The target is nuclear transport factor 2 (nutf2) from Dictyostelium discoideum. The site spans helices, neighbouring strands and nearby loops, mixing charged side chains with hydrophobic patches and exposed backbone. The binder is an antibody Fv.

Target sequence: MQSVDPQVVGVGKQFVEHYYGIFDSNRAGLTQIYQQQTTLTWEGKFLSGADAIVKHIVELPFQQTNRKINSIDCQQTYQPGIMITVTGTLIIDGEAKNQLKFVQVFNLASNNGSFLLINDFFRLVLD

Starting design: VH: EVQLVQSGAEVKKPGESLKISCKASGYNFTSMWINWVRQMPGKGLEWMGRIYPGDSDTNYAGKFKDQVTISADKSISTAYLQWSSLKASDTAMYYCARHYDDSWGFFDYWGQGTLVTVSS VL: DIQMTQSPSSLSASVGDRVTITCRASQDIRNYLNWYQQKPGKAPKLLIYWASFLQTGVPSRFSGSGSGTDFTFTISSLQPEDIATYYCQQYKNLPYTFGQGTKVEIK

Folding the sequences together gives this model.
Amino acid sequence: MQSVDPQVVGVGKQFVEHYYGIFDSNRAGLTQIYQQQTTLTWEGKFLSGADAIVKHIVELPFQQTNRKINSIDCQQTYQPGIMITVTGTLIIDGEAKNQLKFVQVFNLASNNGSFLLINDFFRLVLD
Amino acid sequence: EVQLVQSGAEVKKPGESLKISCKASGYNFTSMWINWVRQMPGKGLEWMGRIYPGDSDTNYAGKFKDQVTISADKSISTAYLQWSSLKASDTAMYYCARHYDDSWGFFDYWGQGTLVTVSS
Amino acid sequence: DIQMTQSPSSLSASVGDRVTITCRASQDIRNYLNWYQQKPGKAPKLLIYWASFLQTGVPSRFSGSGSGTDFTFTISSLQPEDIATYYCQQYKNLPYTFGQGTKVEIK
């Protein structure tokens, strides 16, 4: 029976905790994570490069987010790198009524013993 | 770096109230669940319940529902476990522990425990 | 509630021995199972998650296997510092539940 590598799961989970830690505390700090080569598709809108991506995220029409994470799935890619899929519930501005289900996909590429975010997909799950 | 520091040991009489605490540091307190786990003297571990401090969502194990209250104060990164009226059978060690997600679900950091002794 | 039954309740073994502990769930929990070590007077420590994944920093002599309802925890070569009580824990459904524990001692 094949299973995913625990080291891959560990790295992916740590990335997710770090990314959402910044997003949910101070979104402008995501300049530490997004690169010149990174692309984001946010609810169908394509954005390229750290400046455009962070500007979009900072300008979203809410002040505070939290999220309950349901699943974190990780697989090694052949580039090499790690593909991460996250599902959960986004809580906007501390309001229990403003809970939105989401999915987000991160593609990390290996780079000199570390990982760089190169692709990012975010979707609200509306049905 | 990540720490959960619990309040000190308590010696109480039946019928008294008690609120014990679990102070978190080294991470974003509102982004992770805090669990409470009981261990009666010489016995195993029992999950009591959990709280998500970000929205105060709580879940209790059935035997502890209505017996204790789990709460959190986001302003001081502290979770609480409290009794309105202690019983001798509440004598136990109480641990807090955190977890991030429901997919991998493990308690990666634990508090040091709070010994509660209830005797007549 | 999902009941978790560990076997044996206690065991004694010599340094270097292979130690095996079993954990049985009252219903299918797939791989939603963790193993914890608790040394006397200390908080529990995670050793294994997802039935078989070794936590970072945990020695390779510890391993886990199984899925569904039957799970096994193994210490391939018992060391003196492994004297502890070991607990399985399911997290498939609320309430989370632990096995009753297995106390491991050195002969």
């Amino acid at each position: 029976m094949q299973s995913v590598d625990p080291q891959v799961v560990g790295v992916g989970k740590q990335f997710v905790e770090h990314y959402y830690g910044i997003f949910d505390s101070n979104r402008a700090g995501l300049t530490q994570i997004y690169q010149q080569q990174t692309t984001l598709t946010w609810e169908g809108k394509f954005l390229s490069g750290a400046d455009a991506i962070v500007k979009h995220i900072v300008e979203l029409p809410f002040q505070q987010t939290n999220r309950k994470i349901n699943s974190i799935d990780c697989q090694q890619t052949y580039q090499p790198g790690i593909m991460i899929t996250v599902t959960g519930t986004l809580i906007i501005d501390g309001e229990a009524k403003n809970q939105l289900k989401f999915v987000q996909v991160f593609n990390l590429a290996s780079n000199n013993g570390s990982f760089l975010l190169i692709n990012d997909f975010f979707r609200l799950v509306l049905d | 770096e990540v720490q959960l520091v619990q309040s000190g040991a308590e010696v109480k009489k039946p019928g008294e109230s008690l609120k014990i605490s679990c102070k978190a540091s080294g991470y974003n307190f509102t982004s992770m669940w805090i669990n409470w786990v009981r261990q009666m003297p010489g016995k195993g571990l029992e999950w009591m319940g959990r709280i998500y401090p970000g929205d105060s969502d709580t879940n209790y194990a059935g035997k502890f529902k209505d017996q204790v209250t789990i709460s959190a104060d986001k302003s001081i990164s502290t979770a609480y476990l409290q009794w309105s009226s202690l019983k001798a059978s509440d004598t136990a060690m109480y641990y807090c522990a955190r977890h991030y997600d429901d997919s991998w679900g493990f308690f990666d950091y634990w508090g040091q425990g709070t010994l509660v002794t209830v005797s007549s | 509630d999902i009941q978790m039954t560990q076997s044996p309740s206690s065991l004694s073994a010599s340094v270097g021995d292979r130690v095996t502990i079993t954990c049985r769930a009252s219903q299918d929990i797939r791989n939603y199972l963790n193993w914890y070590q608790q040394k006397p007077g200390k908080a529990p420590k995670l050793l294994i998650y997802w039935a078989s994944f070794l936590q970072t920093g945990v020695p390779s002599r510890f391993s886990g296997s199984g899925s569904g309802t039957d799970f096994t925890f193994t210490i391939s070569s018992l060391q003196p510092e492994d004297i502890a009580t070991y607990y399985c824990q399911q997290y498939k459904n609320l309430p989370y539940t632990f096995g009753q524990g297995t106390k491991v001692e050195i002969k």

H: and L: mark the binder's heavy and light chains, and unprefixed residues belong to the target. Numbering runs sequentially along each chain. All structures and outcomes here are computed, with no experimental measurement behind them.

At the start, CDR-H3 lies along the strand from Ile69 to Ile72 and reaches the helix carrying Lys13. CDR-H2 gathers around Lys68, CDR-H1 meets Asn66, and CDR-L2 rests near the target's N-terminus. This design is the first running best, and each step edits whichever design holds that place.

How would H:Gly54 to Asp, in CDR-H2, change the interaction with the target?

Result: It is predicted to weaken it greatly. The glycine only grazes Asn66, yet with aspartate the binder cannot be placed reliably. There may be no room for a side chain, or for another negative charge beside H:Asp55 and H:Asp57. Glycine stays.

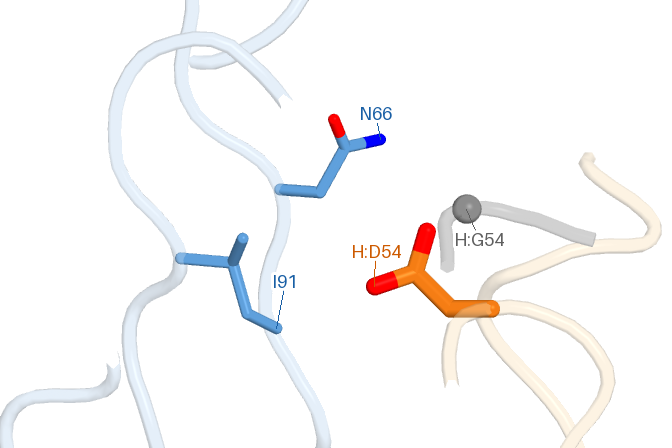
H:Gly54 to Asp near Asn66 and Ile91, with the old residue in gray, the new one in orange and target residues in blue. Only one of the repeated predictions is pictured each time, with dashes for its possible hydrogen bonds; some don't hold up in repeat predictions, and the text doesn't count them.

Does H:Thr30 to His, in CDR-H1, leave the target bound more firmly than the running best does?

Result: No, about as firmly, by prediction. A hydrogen bond to Asn66 fades to a glancing contact. Elsewhere, H:Trp104 settles against Ile72 and L:Phe53 trades Val4 for Val9, so the bond may be dispensable or its loss offset. Threonine stays.

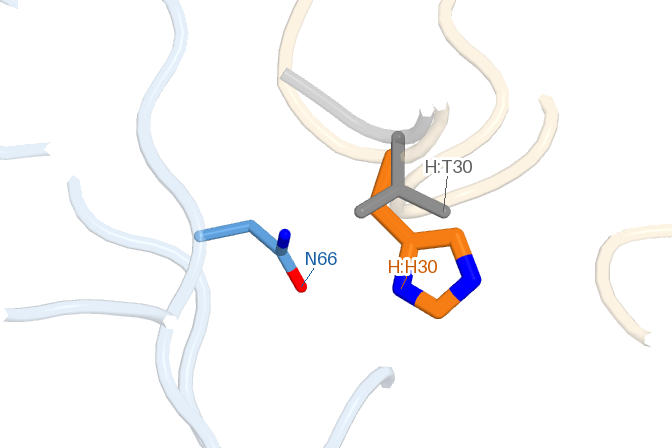
H:Thr30 to His beside Asn66.

Does H:Ser103 to Asn, in CDR-H3, help or harm binding?

Result: It badly harms predicted binding. Serine makes a backbone-to-backbone hydrogen bond with Asn70 and sits against Ser71, while the variant yields no trustworthy complex. The larger side chain may keep the two backbones apart. The edit is dropped.

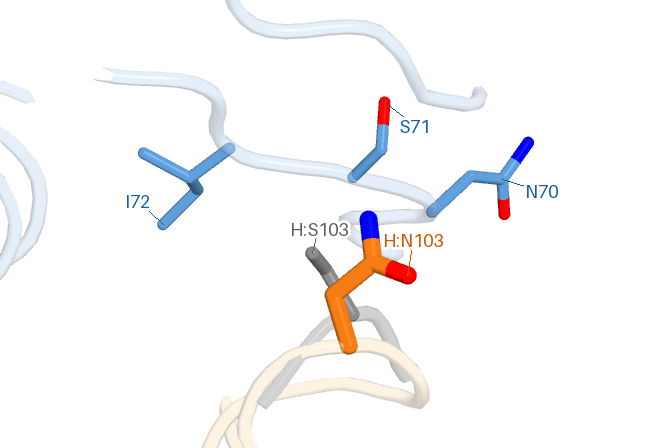
H:Ser103 to Asn with Asn70, Ser71 and Ile72.

Is complex formation favoured or disfavoured by H:Tyr52 to Ile, in CDR-H2?

Result: Strongly disfavoured in the model. Tyrosine hydrogen-bonds to the backbone of Arg67 and lies against Lys68 and Ile91. Isoleucine has neither the hydroxyl nor the flat ring, which may be why the binder's position becomes uncertain. Tyrosine stays.

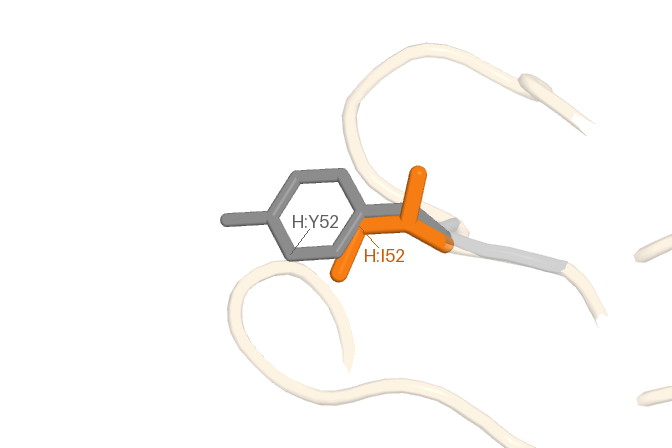
H:Tyr52 to Ile, with the old binder overlaid on the new pose and no target residue near enough to draw.

Is binding preserved, improved or reduced following H:Ser103 to Gly?

Result: Predicted binding is sharply reduced. No dependable arrangement replaces the contacts with Asn70 and Ser71. Since both a larger and a smaller residue fare poorly, serine may be compact enough to fit while steadying the loop better than flexible glycine. It is retained.

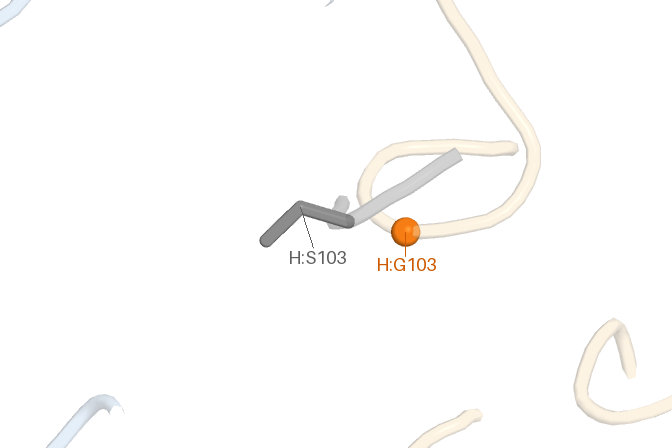
H:Ser103 to Gly, with the old binder overlaid on the new pose and no target residue within drawing range.

How would H:Phe106 to Tyr, in CDR-H3, change the interaction?

Result: It is expected to strengthen it. The ring still leans on Lys13 and now also hydrogen-bonds to it. Tyrosine plausibly suits both parts of a lysine, offering a ring to the hydrocarbon stem and a hydroxyl to the charged tip. This becomes the running best.

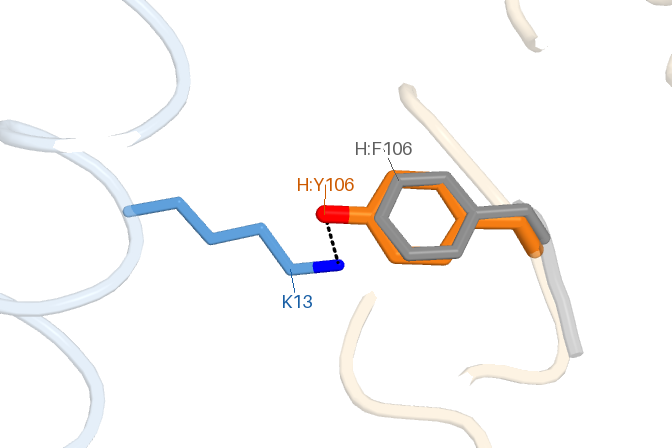
H:Phe106 to Tyr against Lys13.

Is the target held more firmly after H:Tyr100 to Trp, also in CDR-H3?

Result: No, far less firmly, as modelled. Tyrosine nestles between helix and strand, touching Lys13, Val16, Glu17, Ile69 and Ile72. With tryptophan, no convincing fit emerges, suggesting that this groove cannot take the double ring. Tyrosine stays.

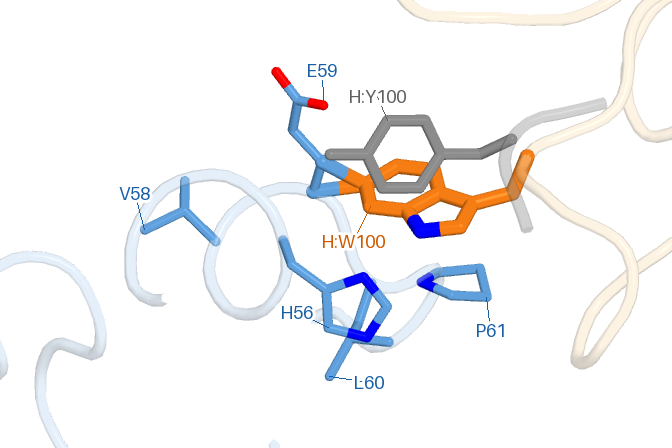
H:Tyr100 to Trp with His56, Val58, Glu59, Leu60 and Pro61, the old binder overlaid on the new pose.

Taken together, do H:Arg98 to His and H:Trp104 to Gln, both in CDR-H3, help or harm binding?

Result: They severely harm computed binding. Beforehand, the arginine just brushes Glu17, while the tryptophan covers Val9 and hydrogen-bonds to the backbone of Ile72. Afterwards, the complex is too uncertain to read. Losing the positive charge, the broad ring or both could be responsible. Neither edit is kept.

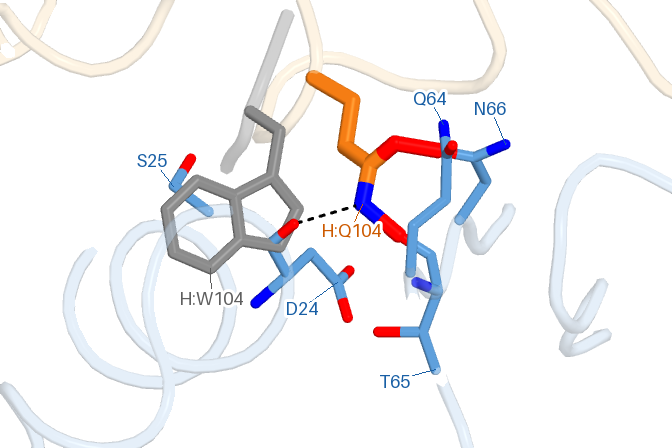
H:Trp104 to Gln with Asp24, Ser25, Gln64, Thr65 and Asn66, the old binder overlaid on the new pose.

Is complex formation favoured or disfavoured by H:Asp101 to Tyr in CDR-H3 with L:Phe53 to Trp in CDR-L2?

Result: Heavily disfavoured, by prediction. The aspartate forms a salt bridge with Lys13 and touches Ile69 and Ile72, and the phenylalanine rests on Val4 and Pro6. The variant has no reliable placement. The lost salt bridge is a plausible cause, but both edits add bulk and their effects cannot be separated. Both are dropped.

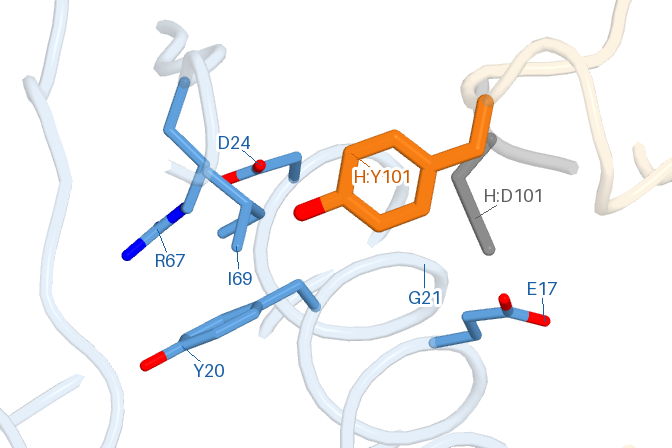
H:Asp101 to Tyr with Glu17, Tyr20, Asp24, Arg67 and Ile69, the old binder overlaid on the new pose.

Is binding preserved, improved or reduced following H:Ser31 to Asn and H:Met32 to Tyr in CDR-H1, plus L:Phe53 to Tyr?

Result: Predicted binding is improved. Where serine only skims Asn66 and Arg67, H:Asn31 lies against Asp24 and hydrogen-bonds to it, to Asn66 and to the backbone of Tyr20. H:Tyr32 keeps methionine's contact with Glu17 and adds a hydrogen bond. L:Tyr53 extends its footprint from Val4 and Pro6 to include Ser3 and Val9, and L:Tyr49 now meets Val9 too.

Hydrogen-bond donors probably suit this acidic stretch of helix, though no single edit can take the credit. All three join the running best.

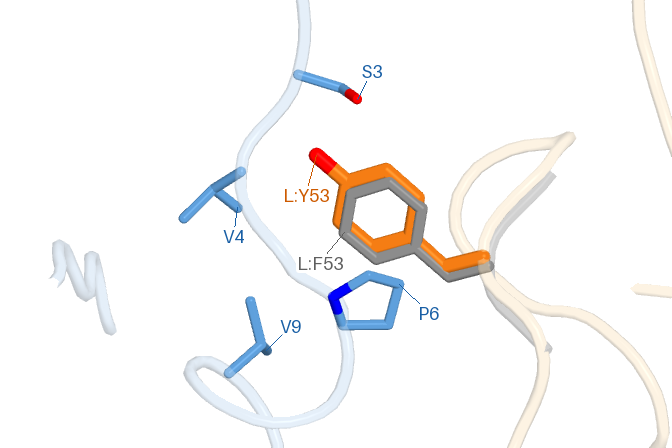
L:Phe53 to Tyr with Ser3, Val4, Pro6 and Val9.

How would H:Asn31 to Tyr change the interaction?

Result: It would weaken it greatly, according to the model. Tyrosine touches Gly21, Asp24 and Asn66, and replaces asparagine's hydrogen bonds with ones to the backbone of Asp24 and Ser25. H:Thr30 gains a backbone hydrogen bond to Asn66 and H:Trp104 meets Lys13, but H:Tyr52 loses its packing against Asn66, Arg67 and Ile91. The larger ring seems to make its contacts at the expense of CDR-H2. Asparagine stays.

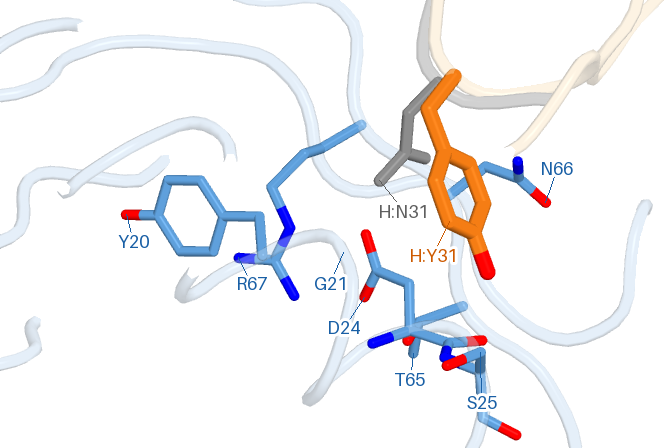
H:Asn31 to Tyr with Tyr20, Gly21, Asp24, Ser25 and Asn66.

Do H:Asn31 to Ser, H:Ser103 to Arg and L:Tyr53 to Phe together leave the target bound more firmly?

Result: No, the predicted hold is far weaker. The edits affect H:Asn31's hydrogen bonds, L:Tyr53's N-terminal contacts and H:Ser103's grip on Asn70, Ser71 and, by now, the backbone of Ile72. No well-defined complex remains. Two edits restore residues that earlier designs accommodate, so suspicion falls on the bulky arginine, although it is not tested alone. None is kept.

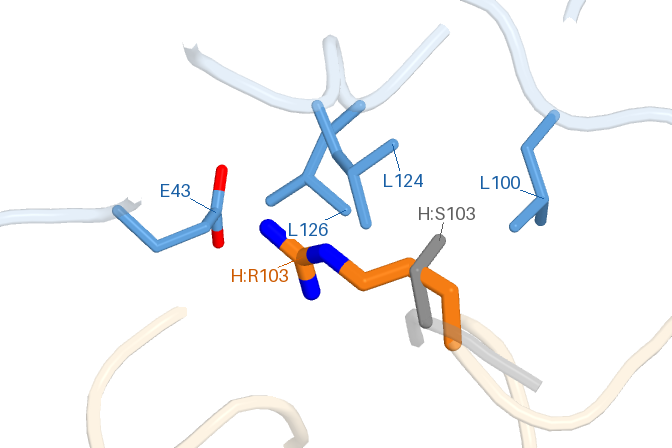
H:Ser103 to Arg with Glu43, Leu100, Leu124 and Leu126, the old binder overlaid on the new pose.

Does H:Asp102 to Glu, in CDR-H3, help or harm binding?

Result: It helps predicted binding slightly. Both residues pair their backbone with that of Ile69 and Asn70 and rest against Asn70, so the contacts do not explain the small gain. Glutamate, longer but equally charged, is carried forward.

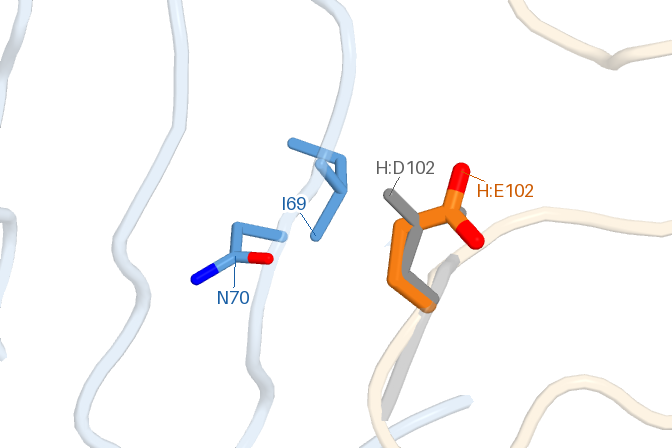
H:Asp102 to Glu beside Ile69 and Asn70.

Is complex formation favoured or disfavoured by H:Asn31 to Trp with the framework edit L:Tyr49 to Ile?

Result: Strongly disfavoured, as computed. In the running best, the asparagine bonds to Tyr20, Asp24 and Asn66, and the tyrosine touches Val9. The variant cannot be positioned with any certainty. Crowding by tryptophan would fit the result for H:Tyr31, but the framework edit may contribute. Both are dropped.

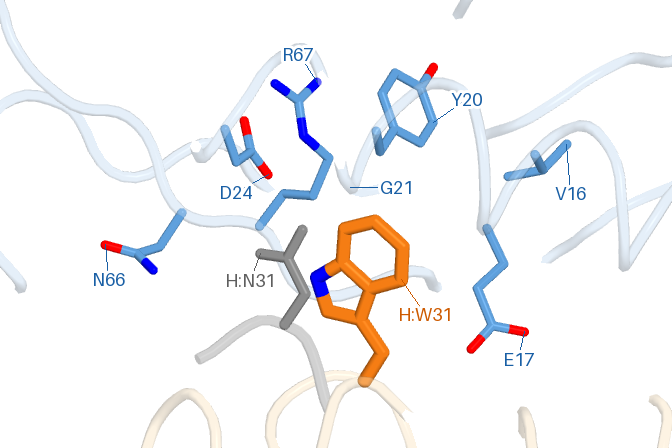
H:Asn31 to Trp with Glu17, Tyr20, Gly21, Asp24 and Asn66.

The best design overall carries H:Ser31 to Asn, H:Met32 to Tyr, H:Asp102 to Glu, H:Phe106 to Tyr and L:Phe53 to Tyr. Its predicted binding is far better than the start's, and its interface is modelled with confidence.

Final design: VH: EVQLVQSGAEVKKPGESLKISCKASGYNFTNYWINWVRQMPGKGLEWMGRIYPGDSDTNYAGKFKDQVTISADKSISTAYLQWSSLKASDTAMYYCARHYDESWGYFDYWGQGTLVTVSS VL: DIQMTQSPSSLSASVGDRVTITCRASQDIRNYLNWYQQKPGKAPKLLIYWASYLQTGVPSRFSGSGSGTDFTFTISSLQPEDIATYYCQQYKNLPYTFGQGTKVEIK

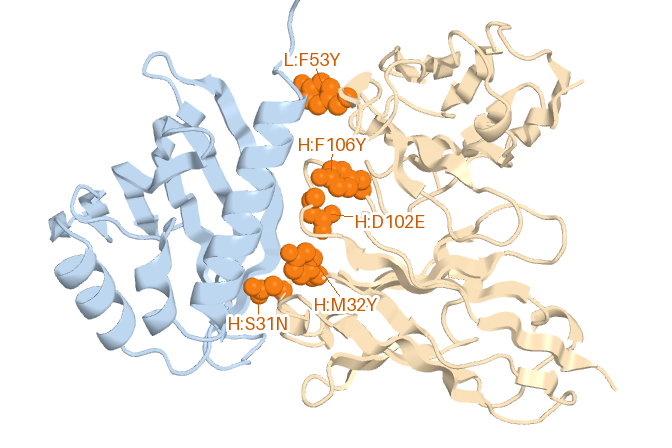
The whole final complex, with the target pale blue, the binder pale orange and side chains that differ from the start as orange spheres.

Against this target, the predictions favour a CDR-H3 that pairs backbone with the Ile69 to Ile72 strand, using H:Glu102 (narrowly ahead of aspartate) and compact H:Ser103. Aromatics cover the adjacent helix: H:Tyr100 in the groove, H:Trp104 over Val9 and H:Tyr106 on Lys13, although that tyrosine's hydrogen bond is absent from the final model. Opposite charges meet where H:Asp101 faces Lys13, H:Arg98 faces Glu17, and H:Asp55 and H:Asp57 face Lys68.

Around this core, they favour side chains that both pack and hydrogen-bond: H:Asn31 at Asp24, H:Tyr32 at Glu17, H:Tyr52 along Arg67 and Lys68, and L:Tyr53 near the N-terminus. They disfavour replacing H:Ser103, putting aspartate at H:Gly54, trading H:Tyr52 for isoleucine, enlarging H:Tyr100 to tryptophan, or placing a large aromatic where H:Asn31 sits.